Designing a nanobody against a cold shock domain-containing protein from Pedobacter endophyticus

Target sequence: MIRKQHYENYLEPGAFMAFYAKQMRLGKIKMVDTSKGIGFIEDENEQDIAFCLENTNDSLYAGDKVAFEIVLGEHGLMATNIKQI

Starting nanobody, numbered sequentially along the chain: QVQLQESGGGLVQPGGSLRLSCTASESIRRLFAMGWYRQISGKERELVARIFLAKGRTDYSDSVKGRFTITRDNTKNTVYLQMNSLKRGDTAVYYCNALKIEGPSLPDIWGQGTQVTVSS

Backbone model:
């Protein structure tokens, strides 16, 4: 159903993505440091992307396969909306 | 390299209060977190309080919850630790700590430490 896939955007899909590079990426949890509240995902290009533990809903462990989005913050690129797959 | 300057330590009676300050040499908006550790004589350095600088969430050790409050002032690049209801067991060197994401790592950045002594 085309309507279900597209009507979640307030604009045409391309226009919604124009302000931020919002992408669903695949990766693997490389490490989680609960004492510092941070983790790292190794993406498909073997690059590490940081994420805040406070922005996750699930317990994540090294080796877990995940889908995630990238956002640009003041600390640089961060992973968000992380889902185990 | 980010540098941290602490102030506000000293001698105080049990039940008293002190406020520690830690000023960073660059905008704290670019730091992942700032906080305070302490080293009680004869023990390892332990986390006291931390603030995550994007959304302002705070974490406290159980021994200080309800007595200590960590706050920030982005315009002064400063984090504060308000310490109330001080106990003799709070006597320690207090270290400011900052975490800055540097590629795949999150190195600790430390201040020089400031002594807090709680004694009657």
């Amino acid at each position: 159903m085309i309507r279900k896939q597209h009507y979640e955007n307030y604009l045409e899909p391309g226009a919604f993505m124009a302000f931020y590079a919002k992408q669903m990426r695949l990766g693997k949890i490389k490490m989680v440091d609960t004492s510092k509240g941070i983790g790292f995902i190794e993406d498909e290009n073997e690059q590490d992307i940081a994420f805040c533990l406070e922005n996750t809903n699930d317990s994540l462990y090294a080796g877990d396969k995940v889908a995630f989005e990238i956002v640009l913050g003041e600390h640089g690129l961060m992973a968000t909306n992380i889902k185990q797959i | 390299q980010v540098q941290l300057q602490e102030s506000g330590g000293g001698l105080v009676q049990p039940g008293g209060s002190l406020r520690l300050s830690c000023t960073a040499s660059e905008s704290i908006r670019r730091l992942f977190a700032m906080g305070w550790y302490r080293q009680i004589s004869g023990k390892e350095r332990e986390l006291v309080a931390r603030i995550f600088l994007a959304k302002g969430r705070t974490d406290y050790s159980d021994s200080v919850k309800g007595r200590f409050t960590i706050t920030r002032d982005n315009t002064k690049n400063t984090v504060y630790l308000q310490m109330n209801s001080l106990k003799r067991g709070d006597t320690a060197v207090y270290y400011c700590n900052a975490l800055k994401i540097e590629g795949p790592s999150l190195p600790d950045i430390w201040g020089q430490g400031t002594q807090v002594t709680v004694s009657s």

Every structure and outcome described here came from computer prediction, and none from laboratory measurement.

1. The change L99E, in the binder's CDR3, was predicted to be harmful relative to the starting design. L99 had rested against target K36, whose long hydrocarbon stem offers a nonpolar surface below its charged tip. Glutamate could in principle pair with that tip, but the variant could not be placed on the target with confidence, so there was no evidence that it did. The starting design remained the incumbent, the best design so far.

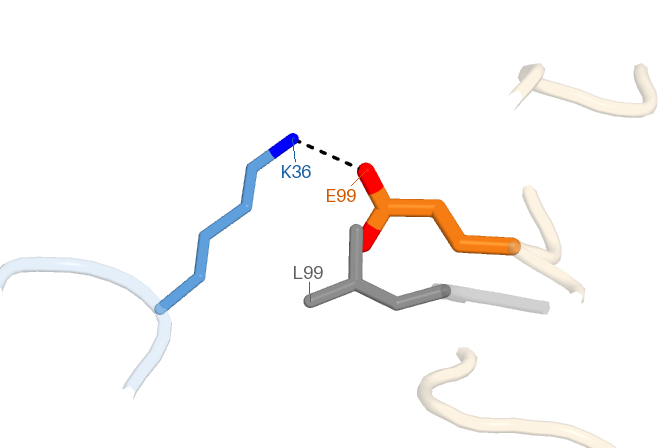
L99E is shown beside target K36, with the old side chain in gray, the new one in orange and the target in blue. Only one of the repeated predictions is pictured each time, with dashes for its possible hydrogen bonds; the discussion ignores those that don't recur across predictions.

2. R30W, in CDR1, was predicted to be damaging. Binder R30 had only grazed target E74 and H75, and with tryptophan in its place no reliable binding arrangement emerged. Such light contact explained little, although losing a positive charge near E74 or introducing a rigid, bulky ring may have contributed. Arginine was retained.

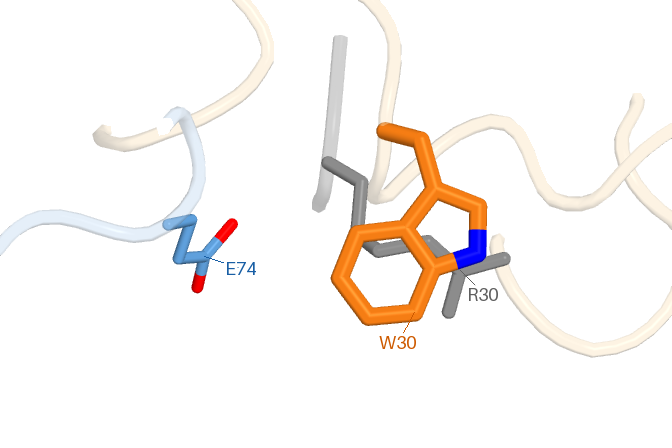
The binder's R30W change is seen with target E74.

3. At G103P, in CDR3, the prediction was of an advantageous change. Glycine, having no side chain, had scarcely reached target F40, whereas proline lay against both F40 and D48 on the target's strands. Binder I101 also gained contact with F40, while binder F52 lost its contact with target G37. Proline offers a compact nonpolar ring that suits an aromatic partner, and it restricts a backbone that glycine leaves flexible. Either property could have accounted for the gain. The variant became the incumbent.

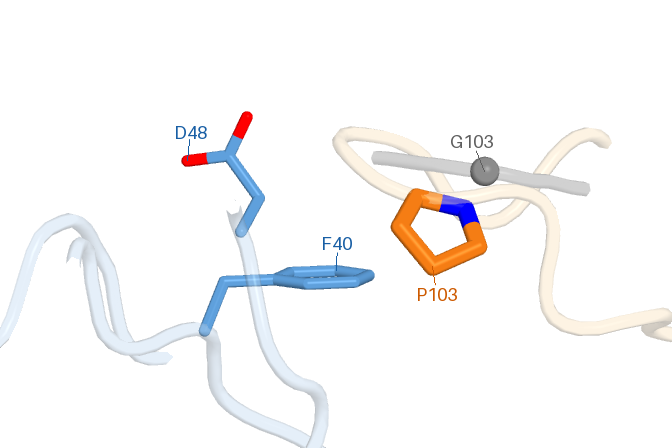
G103P is drawn with target F40 and D48.

4. Combining F32Y in CDR1 with L99E in CDR3 was predicted to be severely damaging. In the incumbent, binder F32 lay against target I38 and C52, and L99 against target K36. Both changes added polar groups at sites of nonpolar contact, which can be costly if those groups find no partners. The modelled complex was too uncertain to test that idea or to apportion the loss, and neither change was kept.

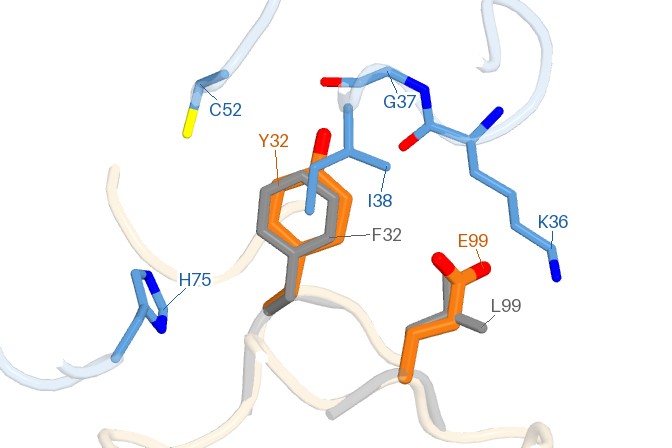
The F32Y/L99E variant is laid onto the earlier design's pose, with target K36, G37, I38, C52 and H75.

5. K55S/L99E, spanning CDR2 and CDR3, was predicted to be harmful. This time E99 formed a salt bridge with target K36 while still lying against it. Serine, however, gave up the hydrogen bond from binder K55 to target N55 and only brushed target E54. Elsewhere, binder F32 lost target C52 but gained K36, and binder P104 gained target K30. Binder R57 lost its salt bridge to target E54, and binder I101 lost target F40. The new ion pair apparently did not compensate for these losses, and the pair of changes was discarded.

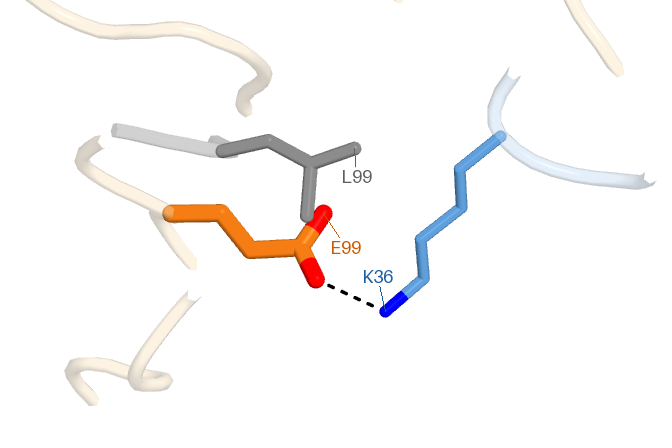
A close view shows L99E next to target K36.

6. The CDR1 pair R29S/A33L was predicted to be highly damaging. Binder R29 had rested on target E74, while A33 had made no consistent contact with the target. One change thus removed a long, positive side chain from beside an acidic residue, and the other added nonpolar bulk. With no dependable placement of the variant, their effects could not be separated. The incumbent stood.

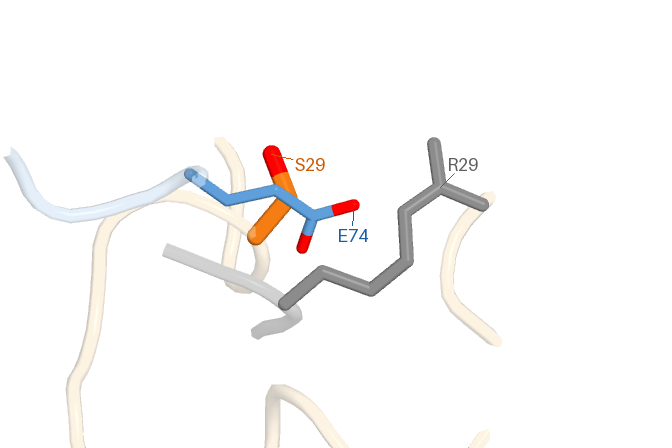
R29S is pictured with target E74.

7. P103K/P104V, which replaced the adjacent CDR3 prolines, was also predicted to be very harmful. P103 had covered target F40 and D48, and P104 had adjoined D48. Lysine might seem a natural partner for that aspartate, but the variant had no convincing position on the target. The loop may have depended on the shape and rigidity of one or both prolines, and both were retained.

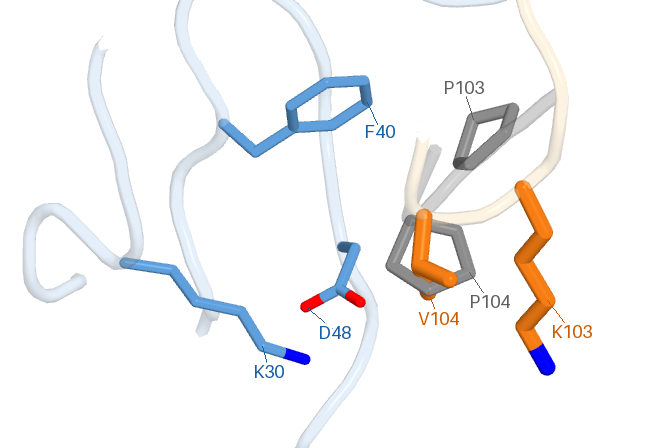
P103K and P104V appear with target K30, F40 and D48.

8. Made alone, R29S was predicted to be harmful. Where the binder's arginine had lain against target E74, the short serine only skimmed E74 and H75. This suggested that length, positive charge or both were useful beside this target loop. The loss was smaller than in step 6, implying that A33L had added to the damage in that combination. R29 stayed.

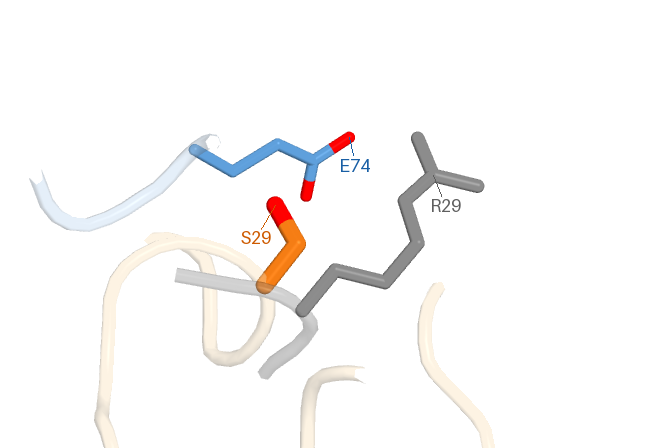
The single change R29S is shown near target E74.

9. A large damaging effect was predicted for R57L, in CDR2. Binder R57 had formed a salt bridge with target E54, and the leucine variant could not be positioned reliably. Leucine is shorter than arginine and has no side-chain charge or hydrogen-bond donors, so the loss of polar contact was a plausible cause. The change was rejected.

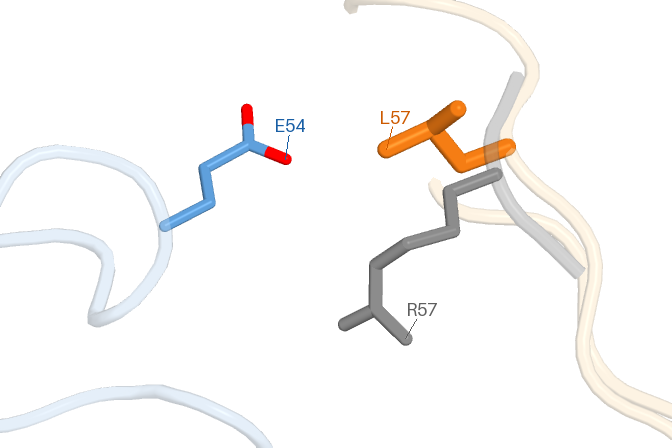
R57L is displayed with target E54.

10. F52M/I101M, in CDR2 and CDR3, was predicted to be damaging. Binder F52 had lightly touched target K36 and E54, and M52 kept only the slight contact with K36. Binder I101 had nestled among target I38, F40, A50, H75 and M78; M101 reached all of these except M78. Binder P104 gained target K30, but binder R29, K55 and P103 lost their contacts with target E74, N55 and D48, respectively. Flexible methionine may have fitted this largely nonpolar patch less well than branched isoleucine, although F52M could equally have been responsible. Neither was adopted.

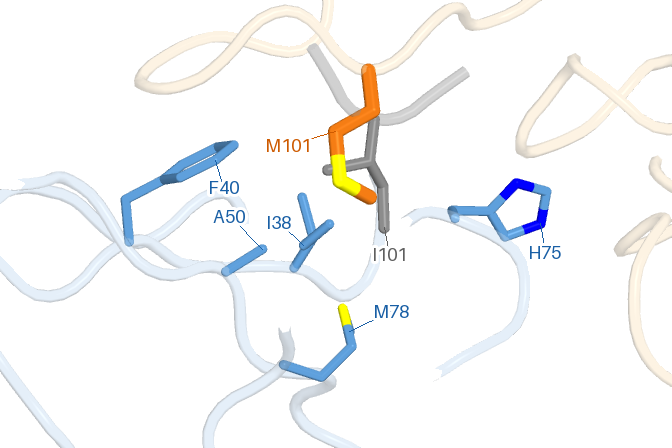
I101M is seen among target I38, F40, A50, H75 and M78.

11. A33L/L99E, joining CDR1 and CDR3 changes, was predicted to be helpful. Unlike alanine, L33 reached target K36 and lay against it, while E99 exchanged leucine's nonpolar contact for a salt bridge to the same lysine. Binder F32 also gained K36, and binder K55 formed a salt bridge with target E54 in place of its hydrogen bond to target N55. On the other side of the balance, binder R29 lost its firm contact with target E74, F32 lost target C52, and binder R50 came close to the like charge of K36. A reasonable inference was that L33 covered the lysine's stem while E99 met its charge. Each change had appeared earlier only in poorer variants, so the benefit seemed to depend on the combination. Both entered the incumbent.

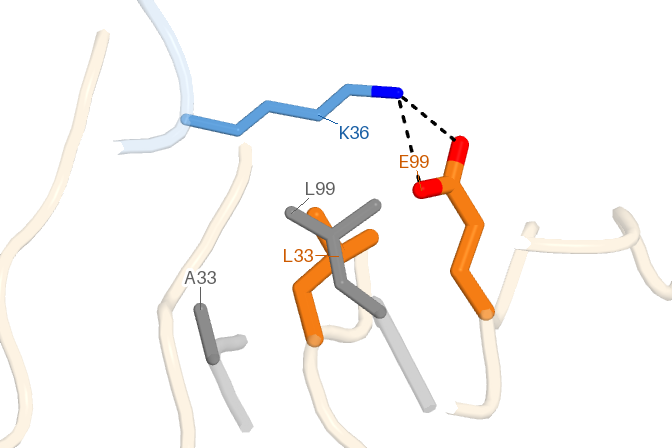
A33L and L99E are drawn with target K36.

12. P104Y/S105N, in CDR3, was predicted to be strongly harmful. Binder P104 had sat against target K30 and D48, whereas S105 had only slight contact with target F40. No trustworthy complex was obtained for the variant. A large aromatic residue in place of proline might have disturbed the loop, but this step could not exclude an effect of asparagine. The incumbent was unchanged.

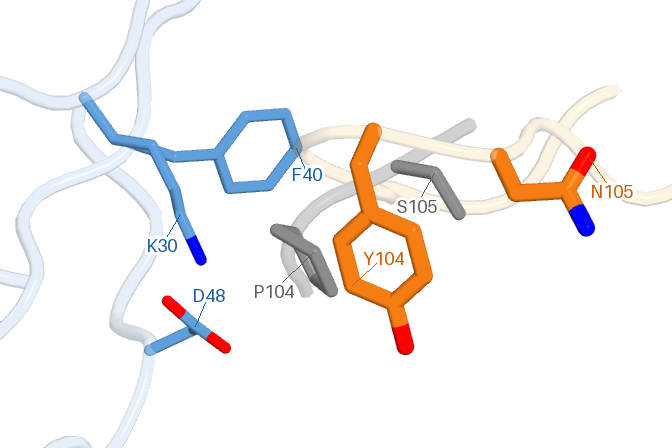
The P104Y/S105N variant is superimposed on the earlier design's pose, with target K30, F40 and D48.

13. L53I/P107E, in CDR2 and CDR3, was predicted to be advantageous. Neither position made sustained contact with the target before or after, and the only gain was that binder I101 again lay against target M78. The contacts did not readily explain the result. An indirect adjustment of the loops was possible, but could not be assigned to either change. Both were carried forward.

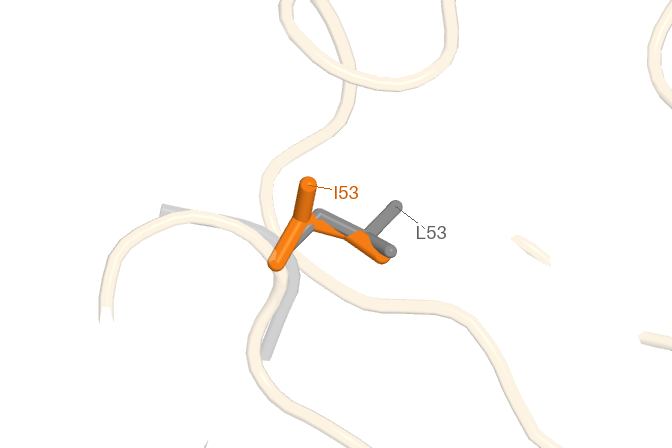
L53I is shown with no target residue close enough to be drawn.

14. On its own, P104Y was predicted to be severely damaging. The proline that had lain against target K30 and D48 was gone, and again the binder could not be placed with any certainty. A loss like that of step 12 therefore did not require S105N. Together with step 7, this suggested that position 104 needed proline's compact ring or constrained backbone, and P104 was kept.

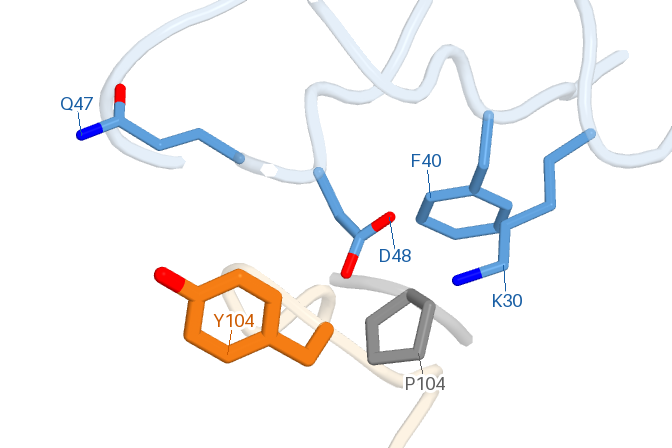
The P104Y variant is overlaid on the earlier design's pose, with target K30, F40, Q47 and D48.

15. F32Y/K55S, in CDR1 and CDR2, was predicted to be tolerated, leaving the design about level with the incumbent. Y32 preserved phenylalanine's contacts with target K36 and I38 and added hydrogen bonding to the backbone of target K36 and G37. S55 lost the packing and salt bridge that binder K55 had made with target E54. The effects may have cancelled, or both may have been small. In view of steps 4 and 5, neither change was damaging in every setting, but neither was adopted.

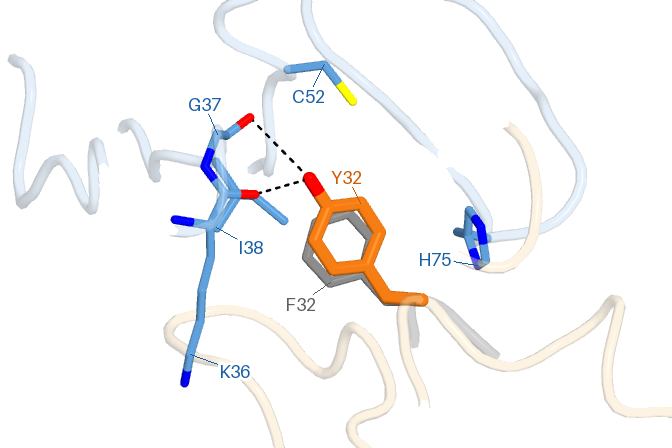
F32Y is viewed with target K36, G37, I38, C52 and H75.

16. The CDR1 change R29K was predicted to be harmless, though it brought no gain. By this stage binder R29 only brushed target E74 and H75, and lysine did the same. Unlike the earlier serine, it preserved a long, positively charged side chain, which may explain why it made so little difference. The incumbent kept its arginine.

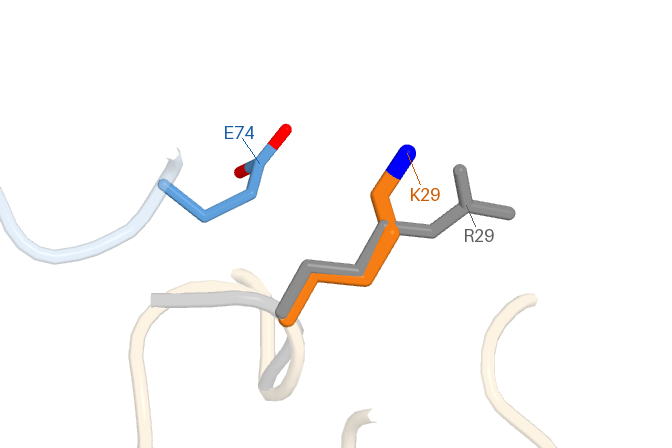
R29K is shown beside target E74.

The best design overall was that of step 13, carrying A33L/L53I/L99E/G103P/P107E. It was predicted to be far better than the starting nanobody, and its interface was modelled with confidence.

Final sequence: QVQLQESGGGLVQPGGSLRLSCTASESIRRLFLMGWYRQISGKERELVARIFIAKGRTDYSDSVKGRFTITRDNTKNTVYLQMNSLKRGDTAVYYCNAEKIEPPSLEDIWGQGTQVTVSS

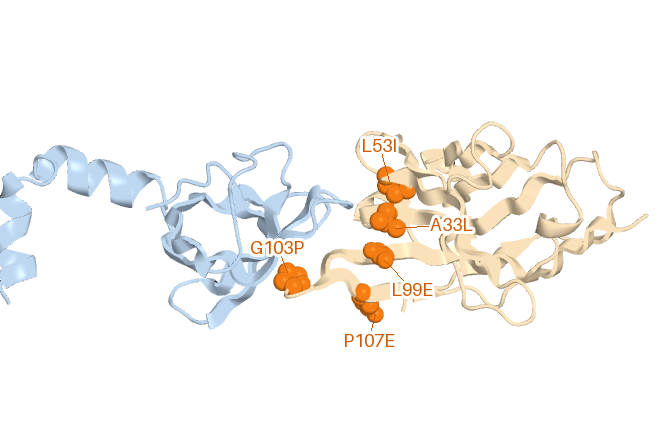
The whole final complex is shown with the target in pale blue, the binder in pale orange and the side chains that differ from the start as orange spheres.

The predictions favored a binder that surrounded target K36, with nonpolar contact from binder F32, L33 and F52 and a salt bridge from E99. Glutamate at 99 was favored only in company with leucine at 33. On the target's strands, they favored compact nonpolar side chains: binder I101 against target I38, M78 and neighboring H75, L106 against I38, P103 against F40 and D48, and P104 against K30 and D48.

Around the target's loops, the predictions favored long, basic side chains. In the final model, binder R57 hydrogen-bonded to the backbone of target S35, K55 paired with target E54, and the backbone of binder R30 hydrogen-bonded to target H75. Arginine and lysine served about equally at binder position 29. The predictions argued against serine at 29, tryptophan at 30, leucine at 57 and, especially, replacement of the CDR3 proline at 104 by a bulky aromatic residue.